# Mutating a minibinder against a DUF4288 domain-containing protein

The target is a DUF4288 domain-containing protein from the Terrabacteria group.

Target sequence: MQLNEVLKMRINNYAVKLIYRINYQKCDKLSDLISWEERVICVNASSFDDAFRKAEKFGIKYETEYENTLGETVKVRLAYTPNCYLSNLVDIEPGTEVYSSGFFDATEDEMNRLLDIMCNKKSNINA

Starting minibinder: RIIYYMQRILDNKGVIEFVIEMESDEASPLEMLKVMLKAKRELKKKFDLSENSKKMIENKEKELEELIEEVENQ

The predicted pose of the binder on its target:
Amino acid sequence: MQLNEVLKMRINNYAVKLIYRINYQKCDKLSDLISWEERVICVNASSFDDAFRKAEKFGIKYETEYENTLGETVKVRLAYTPNCYLSNLVDIEPGTEVYSSGFFDATEDEMNRLLDIMCNKKSNINA
Amino acid sequence: RIIYYMQRILDNKGVIEFVIEMESDEASPLEMLKVMLKAKRELKKKFDLSENSKKMIENKEKELEELIEEVENQ
Repeated sequence: MQLNEVLKMRINNYAVKLIYRINYQKCDKLSDLISWEERVICVNASSFDDAFRKAEKFGIKYETEYENTLGETVKVRLAYTPNCYLSNLVDIEPGTEVYSSGFFDATEDEMNRLLDIMCNKKSNINA
Repeated sequence: RIIYYMQRILDNKGVIEFVIEMESDEASPLEMLKVMLKAKRELKKKFDLSENSKKMIENKEKELEELIEEVENQ
């Protein structure tokens, strides 16, 4: 009981990777184009599991749907949370640093093969 | 076909966006990892990054280099 309470009181900053899948739809027809966005967010948490839960909640809030200038409905959905690691960043505040990147016009097979390498490797290393 | 890889960094100096094109009929994981690594190296060379952004990019470079080495060794 006391050891569990001490562990729960330790708060650390974690960086969590979020992978979003972006689809495009026009006139009820889904495009073959898929865009993928990686976003790294920082959360304060008591454990890796706590960090994943907090990051997932933020990641779901980021999900959105909007119409672009070409009249396409853009659908942004959280697909994966591949890894989490302790941050070595200094004086982190919510929103002080935001990183994103992604492949535009990559097929689902191409991204799945890449994510199999990146997620399996990172999950084993960080776990 | 042409696949675009974009790297975006938001830091206290502003927004940095960098785009690389990759031409491939079917991109392999190795090709995709190499484009990601090239983007990180170009960002460091071309932009005056904040200290936190430098640390983040360098960590990602090391991560990508290790993944590429493992893929090439299999």

Every structure and binding outcome described here was predicted by computer, and none was measured.

Trial 1. Arg1His and Ala27His were made together in the starting design, which served as the initial reference. Arg1, on the binder's first strand, hydrogen-bonded to the backbone of target Asp105 and formed a salt bridge with target Glu110. Ala27, in a loop, lay against the same glutamate and hydrogen-bonded to it through its backbone. The variant underperformed by a wide margin in silico and could not be placed reliably on the target. Histidine is shorter than arginine and mostly uncharged, yet much bulkier than alanine, so either mutation might have disturbed the contacts around Glu110.

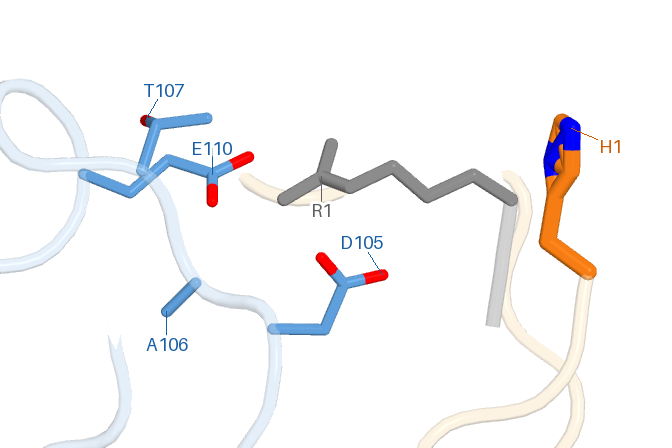
Arg1His overlaid on the reference pose near target Asp105 and Glu110, with the old side chain in gray, the new one in orange and target residues in blue. The close-ups each come from a single predicted structure, whose polar contacts are dashed; the description keeps to bonds found in a majority of the models.

Trial 2. Met36Leu changed a residue in the binder's first helix that rested against target Phe103 and Met118. In silico, it fell far short of the reference, and no dependable binding mode emerged. Both side chains are hydrophobic, so the likely issue was shape: methionine is long and flexible, whereas branched leucine may not have fitted between the two target residues.

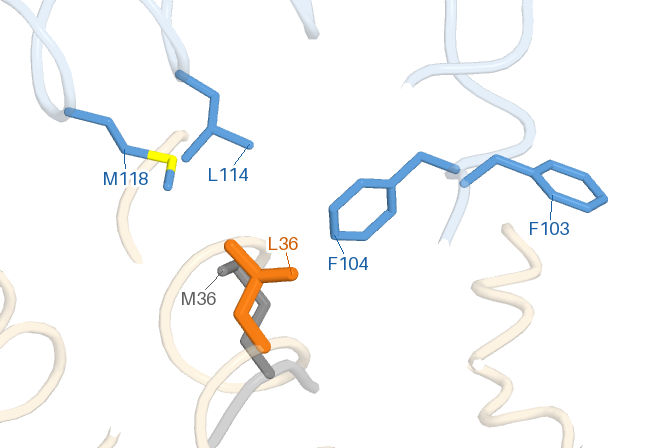
Met36Leu with target Phe103, Phe104, Leu114 and Met118.

Trial 3. Tyr5Leu was paired with Leu33Phe. Tyr5, on the first strand, hydrogen-bonded to target Ser101 and covered Ser101, Gly102 and Phe103, while Leu33, in the first helix, touched target Leu114 and Met118. The pair underperformed heavily in silico, leaving the binder's position uncertain. Leucine lacks the broad ring and hydroxyl of tyrosine, and phenylalanine may have been too large for position 33. The two effects could not be separated.

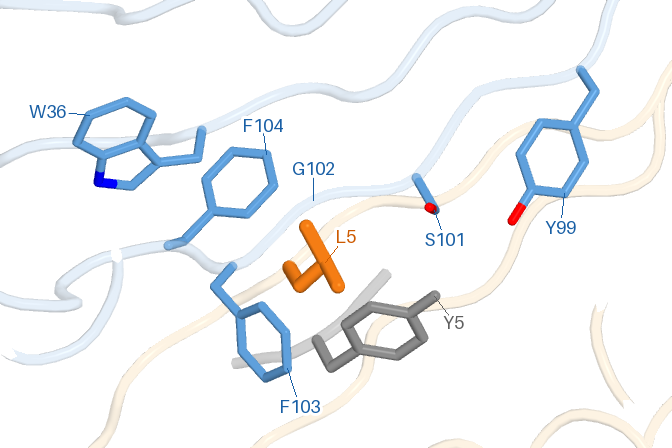
Tyr5Leu overlaid on the reference pose, with target Ser101, Gly102 and Phe103.

Trial 4. Leu67Gln replaced a leucine in the binder's second helix that leaned on target Met118. The reference far outperformed this variant in silico, and the model found no convincing complex. A polar amide is costly to bury without hydrogen-bond partners, which suggested that this spot beside Met118 needed a nonpolar side chain.

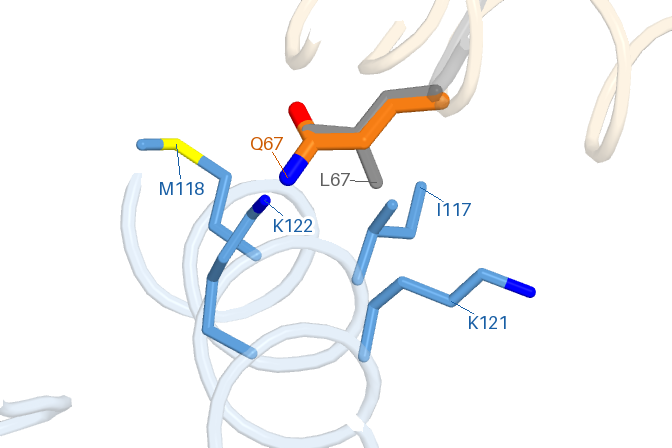
Leu67Gln overlaid on the reference pose, with target Ile117 and Met118.

Trial 5. Arg8Tyr came with Asp25Pro. Arg8, on the first strand, made a backbone-to-backbone hydrogen bond with target Ser100, and the loop residue Asp25 only grazed target Glu110. The result was a large drop in silico, with no well-defined docking position. The contacts did not explain it, since tyrosine can make the same backbone bond. Proline may have distorted the loop, or the arginine's charge may have mattered.

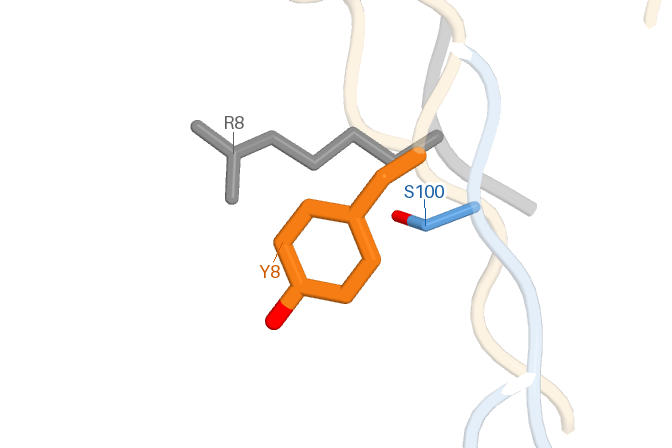
Arg8Tyr overlaid on the reference pose beside target Ser100.

Trial 6. Leu33Asn was combined with Lys55Glu. Leu33 sat against Leu114 and Met118 on a target helix, whereas Lys55, in the binder's second helix, had no lasting contact with the target. This variant badly underperformed in silico and gave no trustworthy pose. A small polar asparagine facing two hydrophobic side chains was the more obvious suspect, although the charge reversal at position 55 could also have contributed.

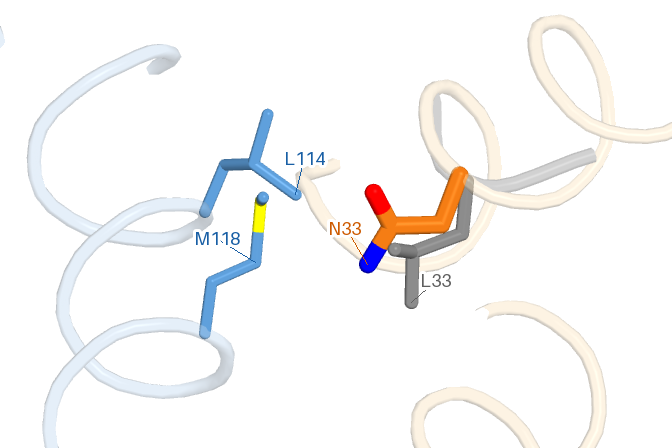
Leu33Asn overlaid on the reference pose, with target Leu114 and Met118.

Trial 7. Tyr5Ile and Met32Ile were introduced together. Tyr5 spanned target Ser101 to Phe103 and hydrogen-bonded to the serine. Met32, in the first helix, reached target Phe103, Glu110 and Leu114. The variant plainly underperformed the reference in silico. Ile5 kept only Phe103, and Ile32 kept Phe103 and Leu114 but lost Glu110. Elsewhere, binder Tyr4 gained packing against target Phe104, and binder Arg8 a salt bridge with target Glu97. These gains apparently did not make up for the shorter reach of the isoleucines and the missing hydrogen bond.

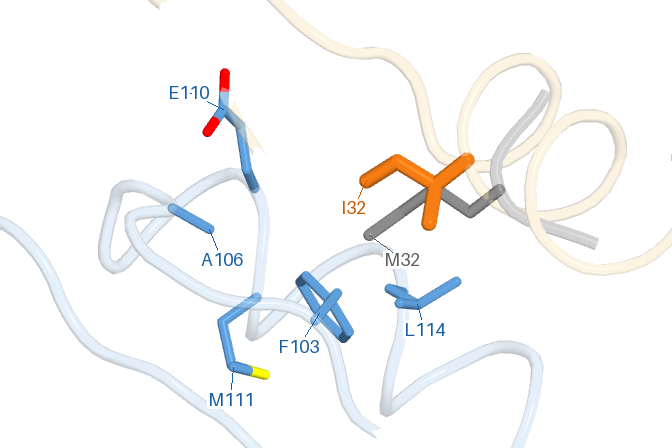
Met32Ile with target Phe103, Glu110 and Leu114.

Trial 8. Arg1Ile was tested with Leu67Phe. Arg1 engaged the backbone of target Asp105 and the charge of target Glu110, and Leu67 contacted target Met118. In silico performance dropped steeply, and the binder had no reliable placement. Isoleucine cannot form a salt bridge, a loss it probably shared with the earlier histidine, while phenylalanine may have crowded Met118. Either could have been responsible.

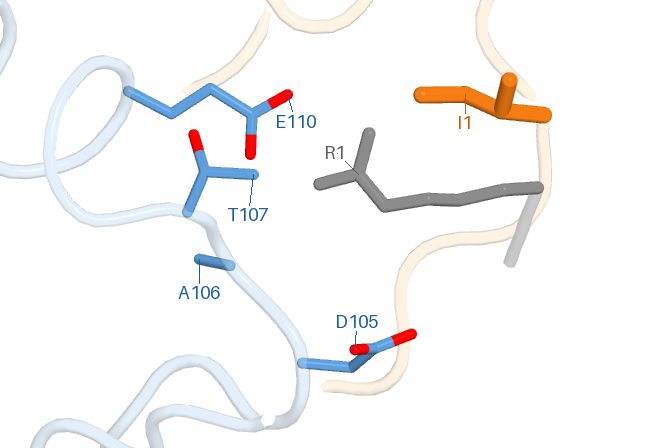
Arg1Ile overlaid on the reference pose, with target Asp105 and Glu110.

Trial 9. Met32Glu altered the binder residue nestled among target Phe103, Glu110 and Leu114. It underperformed severely in silico, with no credible bound arrangement. The mutation would have put a negative charge against two hydrophobic side chains and close to another glutamate. Together with the shorter reach of Ile32 in trial 7, this suggested that the site suited a long, uncharged side chain.

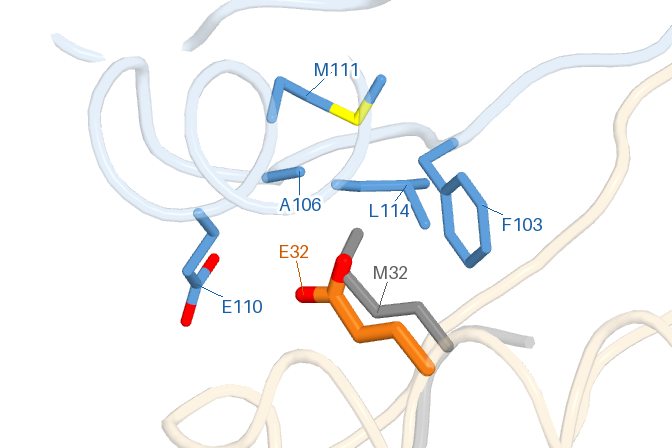
Met32Glu overlaid on the reference pose, with target Phe103, Glu110 and Leu114.

Trial 10. Ser53Arg changed a residue in the binder's second helix that made no persistent contact with the target. The variant trailed the reference by a long way in silico, and its position on the target was unresolved. The contacts offered no explanation. A much larger side chain might have disturbed the binder's own packing, but that was only a possibility.

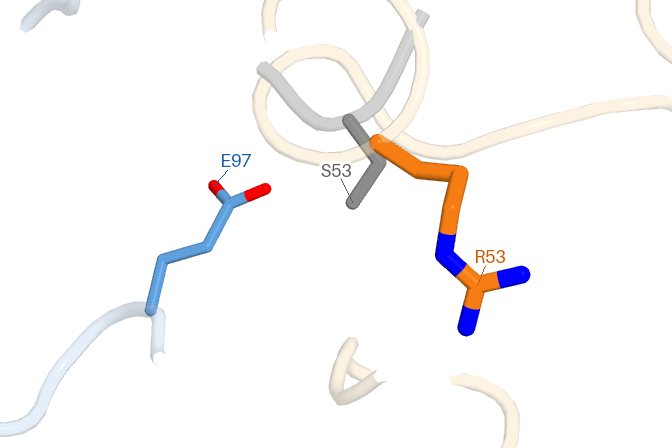
Ser53Arg overlaid on the reference pose near target Glu97.

Trial 11. Met6Tyr and Gln7Ile changed neighbors on the first strand. Met6 made a backbone hydrogen bond with target Gly102 and touched target Phe104. Gln7 lay against target Tyr99 and hydrogen-bonded both to it and to the backbone of target Ser100. The pair clearly outperformed the reference in silico, and both mutations were carried forward in the new reference. Tyr6 kept the backbone bond, spread over target Glu37, Ser101, Gly102 and Phe104, and added a hydrogen bond to Glu37. Ile7 gave up the glutamine's hydrogen bonds but stayed against Tyr99. Binder Ile9 also came to touch Tyr99, and binder Arg8 formed a salt bridge with target Glu97. The tyrosine's wider coverage and isoleucine's preference for strands were both plausible reasons, but neither mutation was tested alone.

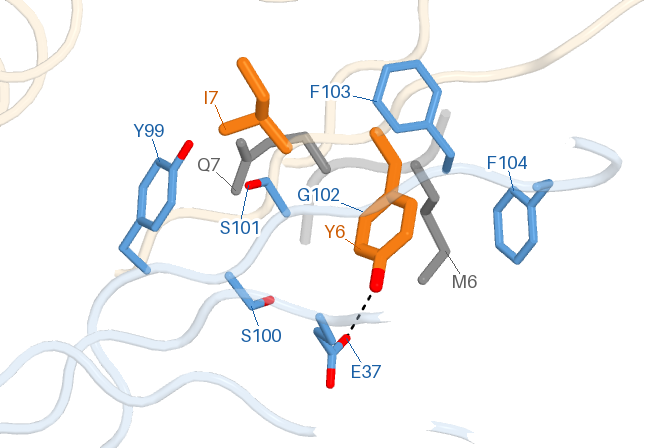
Met6Tyr and Gln7Ile with target Glu37 and the stretch from Tyr99 to Phe104.

Trial 12. Leu33Ala trimmed the binder side chain that met target Leu114 and Met118. Against the updated reference, it underperformed sharply in silico. Ala33 held no consistent target contact, the binder shifted, and binder Val71 lost its contact with target Ile117. The leucine therefore seemed to help seat the binder against the target's helix. Variants carrying phenylalanine or asparagine here had also done poorly, consistent with a need for both the right size and a nonpolar surface.

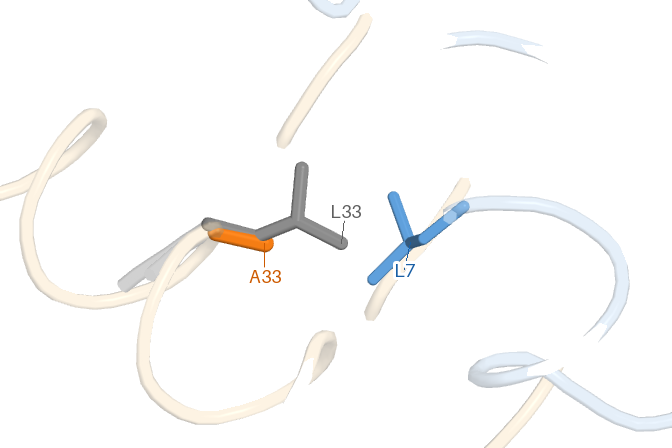
Leu33Ala with the old binder overlaid on the new pose, showing target Leu7.

Trial 13. Tyr5Met replaced the binder ring that lay across target Ser101, Gly102 and Phe103 and hydrogen-bonded to Ser101. The reference outperformed it by far in silico, and the modelled complex was unreliable. Unlike the leucine and isoleucine substitutions, this one was made alone, so it showed directly that position 5 was sensitive. All three replacements lacked an aromatic ring and a hydroxyl, and either feature or both may have been needed.

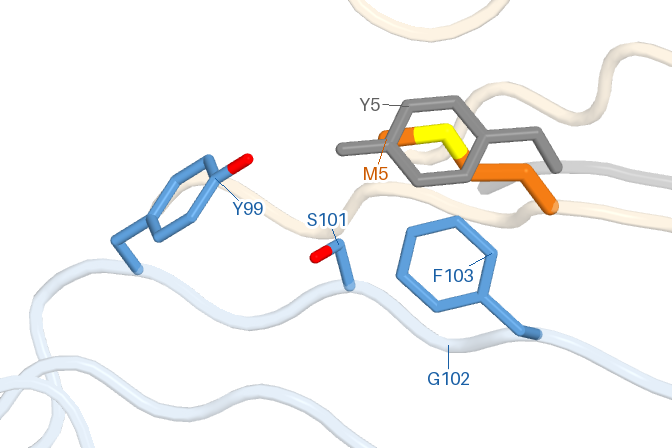
Tyr5Met with target Tyr99, Ser101, Gly102 and Phe103.

Trial 14. Tyr4Trp was made alongside Leu67Ile. Tyr4, on the first strand, paired its backbone with target Phe104 and also lay against that residue, while Leu67 touched target Met118. The combination underperformed greatly in silico and did not settle into a clear binding mode. Tryptophan may have been too bulky, or isoleucine, which branches close to the backbone, may have suited the helix and Met118 less well. The cause remained open.

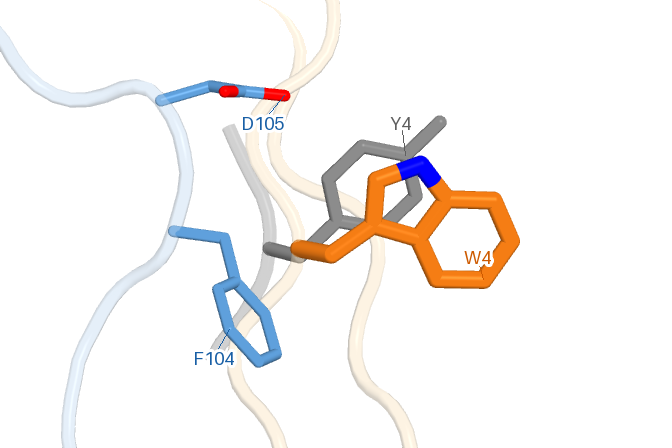
Tyr4Trp overlaid on the reference pose, with target Phe104 and Asp105.

Trial 15. Lys40His changed a residue in the binder's first helix that, in the current reference, hydrogen-bonded to target Tyr99. In silico, the variant plainly outperformed that design and became the reference, retaining Tyr6 and Ile7. His40 preserved the hydrogen bond. Binder Met56 gained contact with target Val98, while binder Ile9 and Lys60 no longer packed against Tyr99. These shifts did not clearly explain the gain, though a compact, less flexible histidine may have held the same bond at a lower cost than lysine.

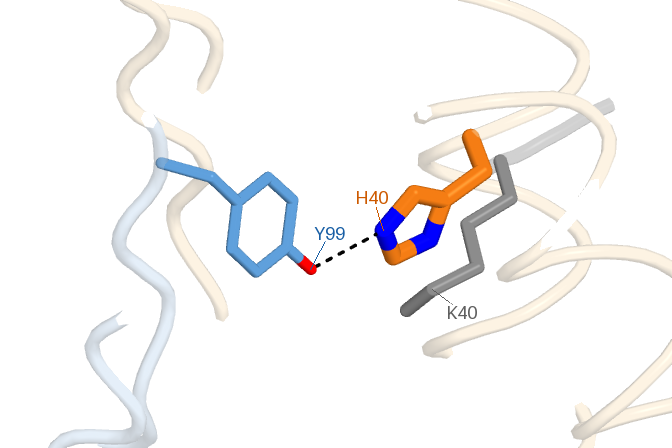
Lys40His beside target Tyr99.

Trial 16. Glu21Leu, on the binder's second strand, was paired with Leu43Met, in its first helix. Neither original residue was in regular contact with the target. The variant ran about level with the reference in silico and was not kept. The new side chains made no lasting target contact either, which probably explained the small effect, although binder Ile9 regained its contact with target Tyr99.

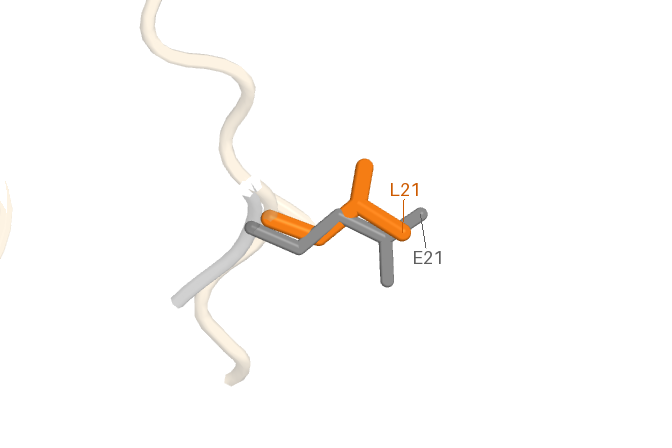
Glu21Leu, with no target residue near enough to be drawn.

The best design overall came from trial 15 and carried Met6Tyr, Gln7Ile and Lys40His. It far outperformed the starting design in silico, and its interface was predicted with confidence.

Final minibinder: RIIYYYIRILDNKGVIEFVIEMESDEASPLEMLKVMLKAHRELKKKFDLSENSKKMIENKEKELEELIEEVENQ

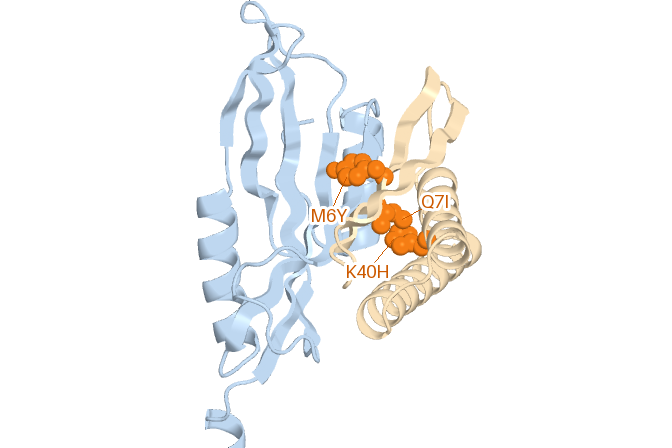
The final complex, with the target in pale blue, the binder in pale orange and the side chains that differ from the start as orange spheres.

For this target, the predictions favored a binder strand paired with the target strand from Val98 to Phe104, through the backbones of binder residues 4, 6, 8 and 10. They favored tyrosine at position 5, over target Ser101 to Phe103. They also preferred the combination of Tyr6, reaching target Glu37, with Ile7 against target Tyr99, and histidine over lysine as that tyrosine's hydrogen-bond partner at position 40.

The hydrophobic patch formed by target Phe103, Leu114 and Met118 was best served by flexible methionines at binder positions 32 and 36 and leucines at 33 and 67. Arg1 and Ala27 appeared worth keeping beside target Glu110, though they were only ever changed in double mutants. The predictions argued against polar or charged groups on the hydrophobic patch, a smaller side chain at 33, aliphatic residues at 5 and arginine at 53. Even a conservative swap such as Met36Leu was disfavored, so shape appeared to matter as well as hydrophobicity.